The surface we're covering today is a patch of strands and loops on uL24, a protein of the bacterial large ribosomal subunit. It mixes acidic side chains, exposed hydrophobic ones and an arginine-bearing loop, and our 80-residue minibinder meets it mostly with its own strands.

Here is the target: MRIRSGDKVLVIAGKEKGKEGTVDRQLTKENRIVVEGVNFITRHVKPRPGVRQSGRIQQEAPIHISNVVLICNKCSKPMKPKIVFLETGARVRSCPKCQEVIDDAR

And here is the starting binder: GIVDVFTIDAENARGEILRVQVIIYEEEDDDGDEYYRIKLYYMRDGEIIKSFTVYIPKSASSYSDEKVERIARRRARRVQ

Here is the predicted structure of the unmutated complex.
């Protein structure tokens, strides 16, 4: 099941267990995601042209998708989405708890 | 990689001035499209209390300090 940027997730395993956040981006080929506010690491930024502030920064590092579960954007409950097909034939994600489609119309 | 790091001030909806660390990454997605990924880290008392991510496709435009500051100040209204 594919997680998208903008989805809200709950971390269910690992050192970040219990934290929630919005997916900022996905590393699809690695099955990893970056979640806003989750899994901070310290990184050193070297002084160089174009960078106004150097030194230590914090940023979110990727986590594996097996460590998260989606939070429904309609009912706000953690859930495993179901795949449903619309009358148009489009595959969308649905929340099994509130029965709502959680994907944006595009 | 990181192409810039700087700090600005932004006011939240309660009138509190927050320090915002801006980190600008230049990245490529899995389909080969290049983006600026702009991270906004809102800080209170030396701690990151909220972060937002903004993507700007390089095909659409570059970024400017004015655009980033405008986005950061708008987003500050969502920080409690």

Every structure and binding outcome here is computed, and none is measured. Each design makes substitutions in the working design, meaning the best one so far, and is compared with it.

## Design 1: Q21V/D30A

Binder Q21, on strand 2, only grazes target I57, and binder D30 sits in a loop with no lasting contact. Honestly, the prediction looks like a step backward. Neither new residue engages the target, and binder I2 slips off target R43. These contacts don't tell us which substitution is responsible.

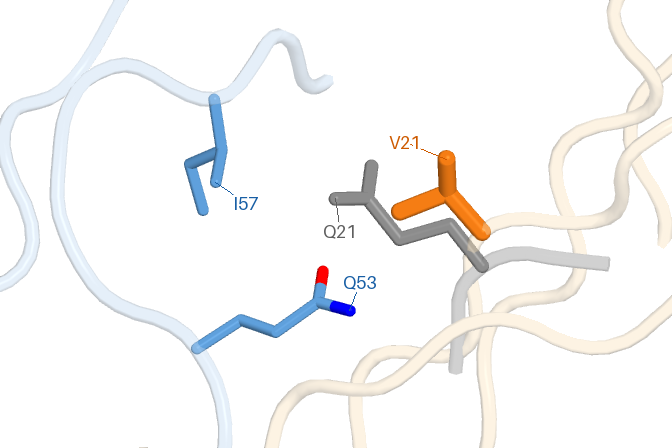
Q21V near target Q53 and I57, with the old side chain gray, the new one orange and target residues blue. In every panel, a dashed line is a polar contact in that particular model; a bond that most other predictions lack is treated as absent in the text.

## Design 2: S51Y

On strand 4, binder S51 hydrogen-bonds to target E60. Swap in tyrosine and we get a weaker predicted binder. The ring lies against target E36, G37 and F40, but the bond to E60 goes, and packing loosens at binder I2, V5 and T53. Despite some gains elsewhere, the bulk may be shifting how the binder sits.

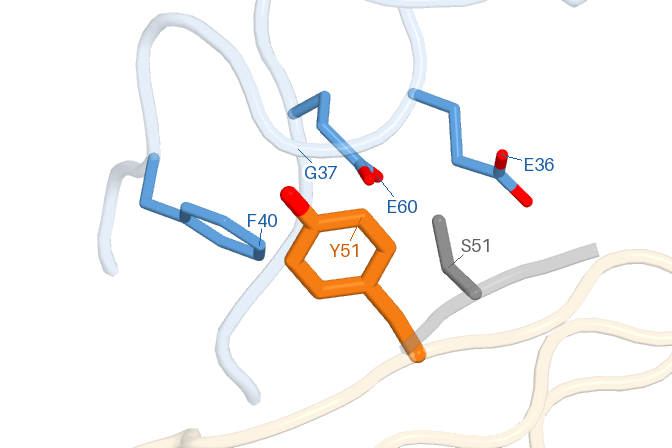
S51Y with target E36, G37, F40 and E60.

## Design 3: I23F

Binder I23, on strand 2, rests against target I57. The phenylalanine variant gives a predicted affinity loss. The ring still meets I57, while binder I2 moves from target R43 to V45 and V51, and binder T53 loses a hydrogen bond to target E36. Perhaps the larger side chain fits only by nudging its surroundings.

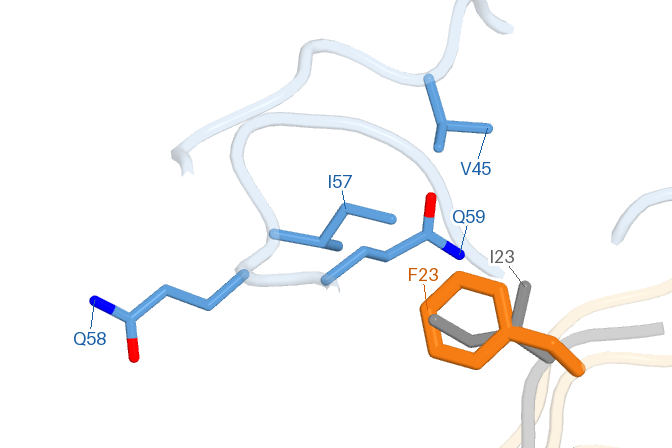
I23F with target V45, I57, Q58 and Q59.

## Design 4: D4H/Y41L

Binder D4, on strand 1, holds target R52 through a salt bridge and a hydrogen bond to its backbone. Binder Y41, on strand 3, lies against target F40, Q59 and E60 and hydrogen-bonds to E60. This mutant looks like a big step backward in predicted binding. The binder can't be placed reliably any more. Losing either the charge or the ring could explain that.

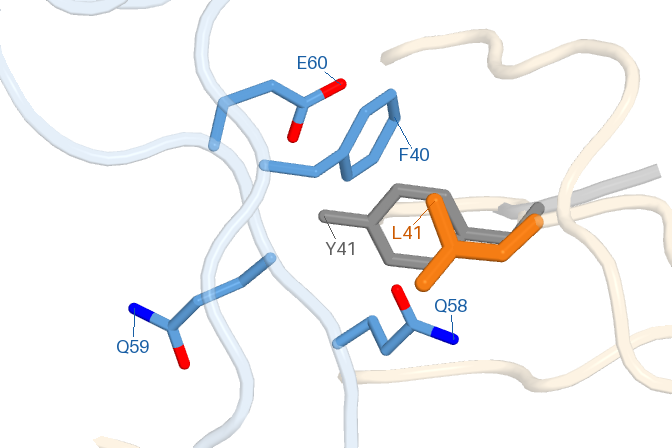
Y41L with target F40, Q58, Q59 and E60.

## Design 5: S51R

Back to binder S51 and its hydrogen bond with target E60. Put in arginine and the binder is predicted to end up far weaker, with no trustworthy arrangement on the target. You might have expected a salt bridge, but the long side chain may simply lack room here.

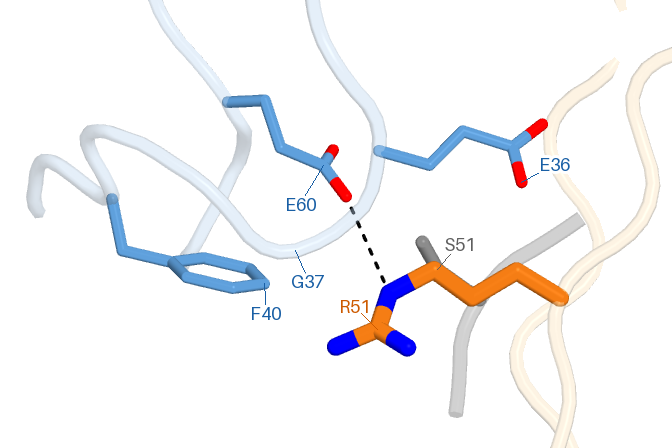
S51R with target E36, G37, F40 and E60.

## Design 6: I48M

Binder I48, on strand 4, leans on target F40. With methionine, predicted affinity drops. The contact with F40 survives, so the contacts offer no explanation. Possibly a flexible chain covers the ring less snugly than a branched one.

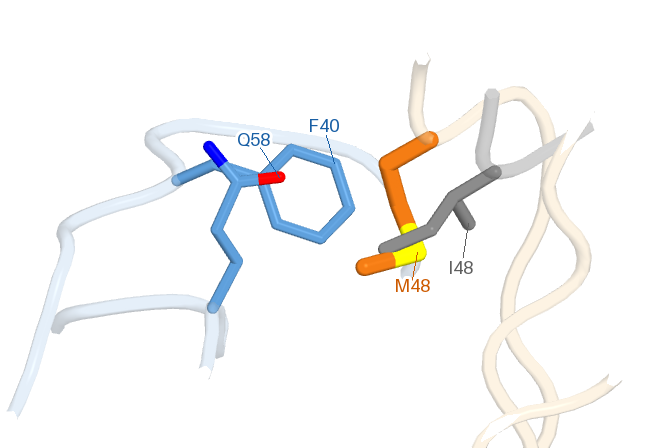
I48M with target F40 and Q58.

## Design 7: F6Y/D30G

Binder F6, on strand 1, lies against target R52, while binder D30 has no regular partner on the target. Honestly, this prediction looks like a wash, so we keep the working design. Y6 meets R52 too, G30 stays clear, and binder V5 adds a backbone hydrogen bond with R52. Keeping the aromatic ring probably preserves what matters.

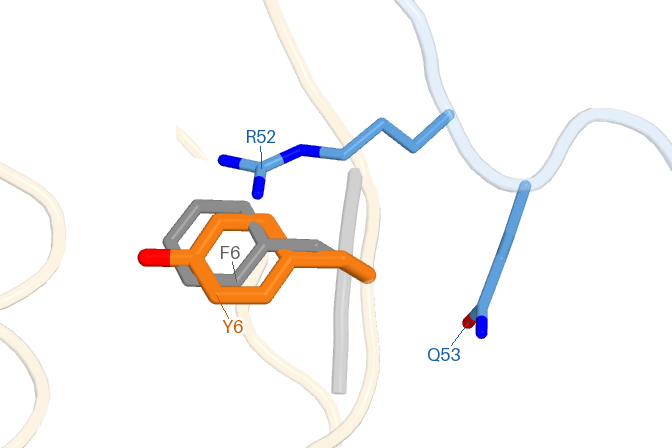
F6Y with target R52 and Q53.

## Design 8: D4E/K39R

Binder D4 pairs with target R52, and binder K39, on strand 3, forms salt bridges with target D24 and E60. Swap in glutamate and arginine, keeping both charges, and the modelled binder ends up much weaker. No dependable structure of the complex emerges. Side-chain length or shape seems to matter at one or both positions.

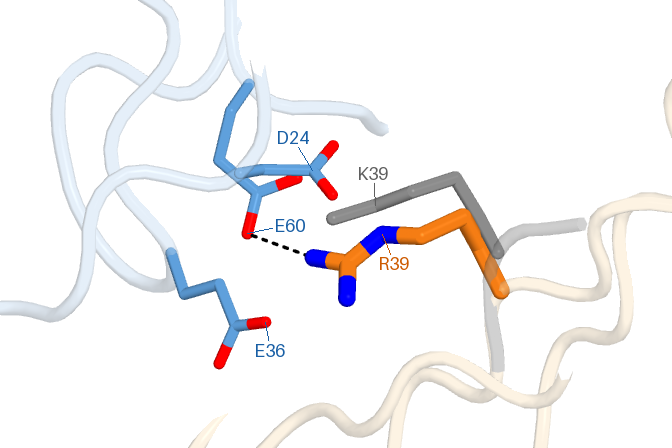
K39R with target D24, E36 and E60.

## Design 9: I23R

We return to binder I23, the neighbor of target I57. The arginine variant shows a loss in predicted affinity. It still touches I57 and adds a hydrogen bond to the backbone of target Q58, while binder I2 trades target R43 for V45. As with phenylalanine, extra size may disturb the fit.

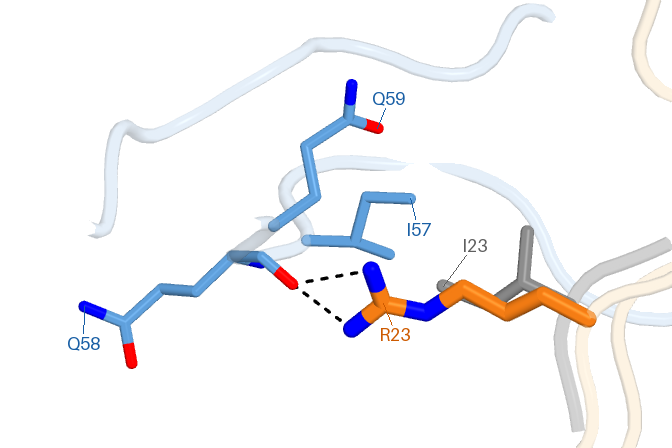
I23R with target I57, Q58 and Q59.

## Design 10: V5E

Binder V5, on strand 1, nestles against target V51 and Q53 and pairs backbone to backbone with Q53. The glutamate mutant looks like a major predicted setback. Where the binder sits becomes uncertain. A likely reason is the cost of burying a charge among hydrophobic neighbors.

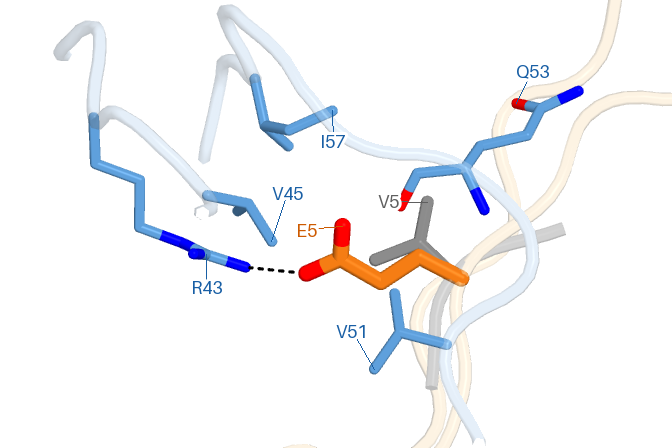
V5E with target R43, V45, V51, Q53 and I57.

## Design 11: D4L

Now binder D4, which engages both the side chain and the backbone of target R52, changes alone. Bring in leucine and we expect a far weaker binder, with no convincing bound structure. Leucine can make neither polar interaction, which suggests that the aspartate is an anchor. That fits the designs containing D4H and D4E too.

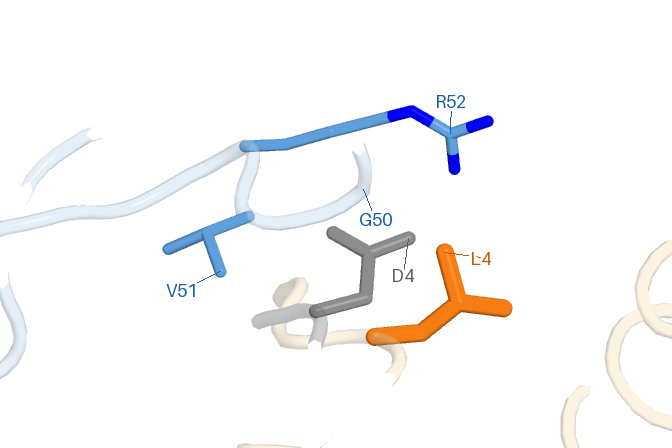
D4L with target G50, V51 and R52.

## Design 12: I2W/V5Y

Binder I2, in the opening loop, touches target R43 and hydrogen-bonds through its backbone to target R48. Binder V5 sits against target V51 and Q53. This doubly aromatic variant gives a large predicted affinity loss, and its position on the target is unresolved. The rings may crowd the target loop, though we can't blame either individually.

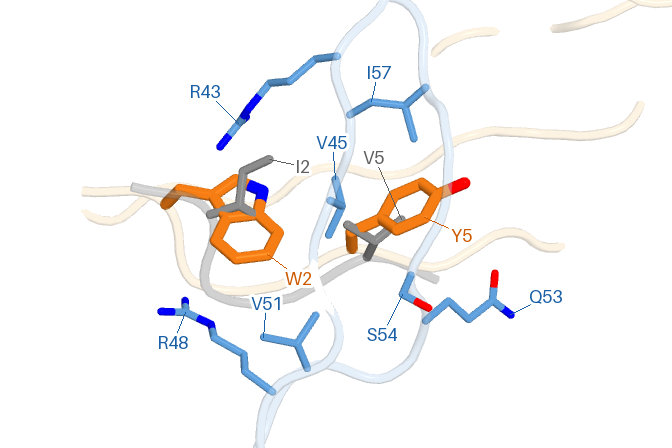
I2W/V5Y with target R43, V45, R48, V51, Q53 and I57.

## Design 13: S51T

Binder S51, the partner of target E60, now gains a methyl group and keeps its hydroxyl. Honestly, the computed result looks like a step backward. T51 touches target E36 but gives up the hydrogen bond to E60. Branching may turn the hydroxyl away, with too little packing in return.

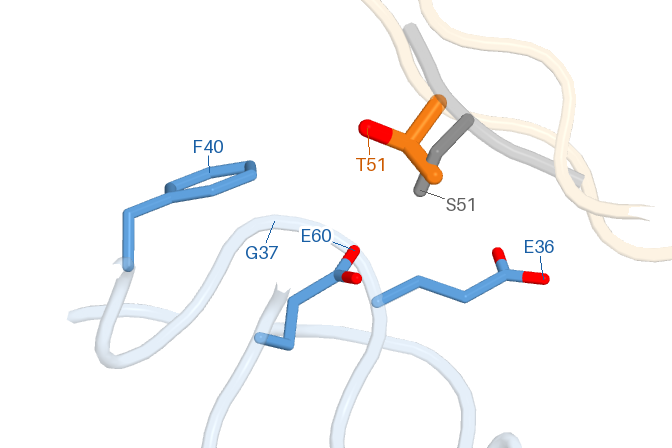
S51T with target E36, G37, F40 and E60.

## Design 14: R37Y/D65Q

Binder R37, on strand 3, lies against target R25 despite their like charges. Binder D65, on the helix, forms a salt bridge with target R52. Swap in this pair and predicted binding weakens. Y37 only brushes R25, Q65 offers R52 just a hydrogen bond, and binder E27 loses its salt bridge to R25. The lost charge pairs may outweigh any relief from repulsion.

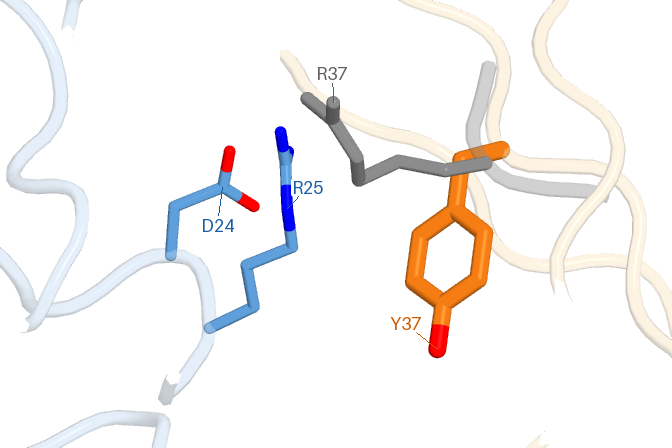
R37Y with target D24 and R25.

## Design 15: V5I/Y25E

Binder V5 contacts target V51 and Q53, and binder Y25, on strand 2, hydrogen-bonds to target Q59. This variant gives a predicted affinity gain and becomes the working design. I5 keeps valine's contacts, including the backbone pairing, and also reaches target V45 and I57. E25 exchanges the bond to Q59 for a salt bridge with target R43, and binder I23 now rests on Q59. Fuller hydrophobic packing and the new charge pair could each help, but we can't separate them.

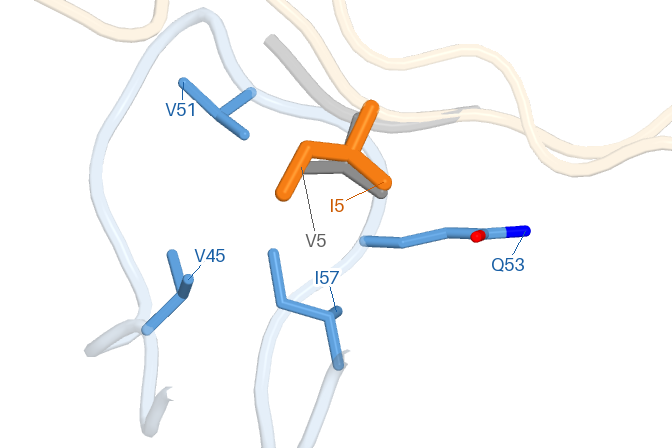
V5I with target V45, V51, Q53 and I57.

## Design 16: S51V/Y55R

In the working design, binder S51 hydrogen-bonds to target E60 and the backbone of target G37. Further along strand 4, binder Y55 hydrogen-bonds to target D24. The prediction looks like an improvement, so we carry both substitutions forward.

Binder V51 fits against target E36 and G37, while R55 forms a salt bridge with D24 and hydrogen-bonds to its backbone. Some contacts go, including the salt bridge from binder E27 to target R25. Since every lone substitution of S51 fared worse, arginine may be paying for the valine, or valine may suit the spot better. Neither is tested alone.

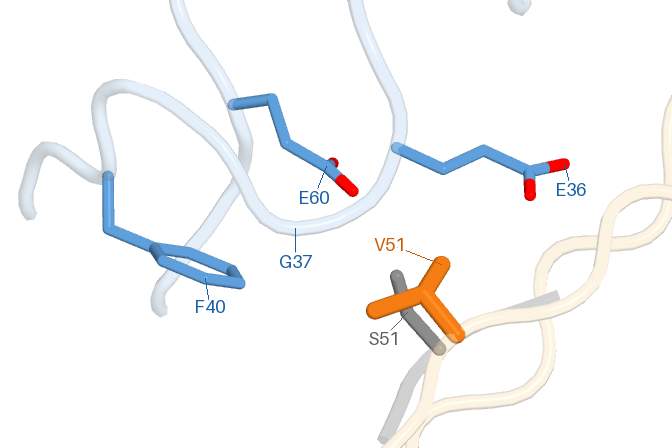
S51V with target E36, G37, F40 and E60.

## Design 17: Y41I

Binder Y41 currently lies against target F40 and E60 and hydrogen-bonds to E60. Swap in isoleucine and the binder ends up far weaker in the prediction. I41 loses those contacts and merely skims target Q58. A shorter aliphatic chain apparently can't replace the ring and its hydroxyl, which also fits the design containing Y41L.

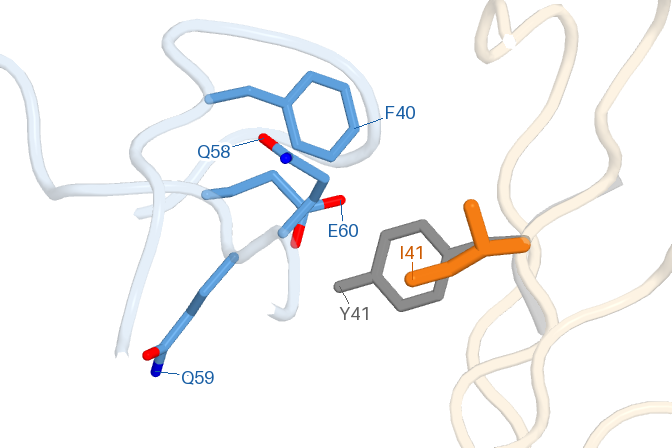
Y41I with target F40, Q58, Q59 and E60.

## Design 18: M43R

Binder M43, on strand 3, makes no persistent contact with the target. The arginine variant brings a predicted affinity gain, and we keep it. The new side chain makes only glancing contact with target Q58, so the contacts don't really explain the improvement.

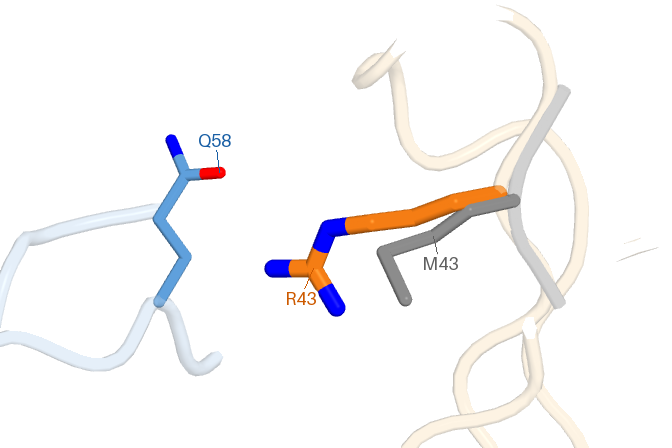
M43R with target Q58.

## What this surface favors

That last design is our best overall. It carries V5I/Y25E/M43R/S51V/Y55R and is predicted to bind far better than the start, with a confidently modelled interface.

Here is its sequence: GIVDIFTIDAENARGEILRVQVIIEEEEDDDGDEYYRIKLYYRRDGEIIKVFTVRIPKSASSYSDEKVERIARRRARRVQ

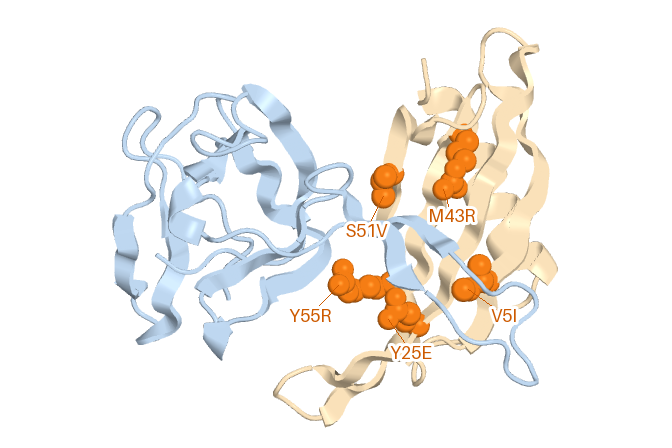
The final complex, with the target pale blue, the binder pale orange and side chains that differ from the start as orange spheres.

So what does this target want? Along binder strand 1, the predictions favor aspartate at position 4 to hold target R52, supported by an aromatic ring at 6 and by D65 from the helix. At binder position 5 they favor a branched hydrophobic residue, its backbone paired with target Q53 and its side chain reaching toward target V45, V51 and I57.

Across the other strands, they favor tyrosine at binder position 41 against target F40 and E60, and isoleucines at 23 and 48. The acidic patch suits positive partners, with binder K39 bridging target D24 and E60, and binder R55 joining it at D24. Remember that R55 is favored only as tested, together with V51, and likewise E25 together with I5. Arginine at binder position 43 helps for reasons that remain unclear.

The predictions argue against a negative charge at binder position 5, paired aromatic rings at 2 and 5, bulky side chains at 23 or 51, and aliphatic replacements for D4 or Y41. Even substitutions that preserve a charge or a hydroxyl deserve caution, because this surface appears to care about exactly where those groups land.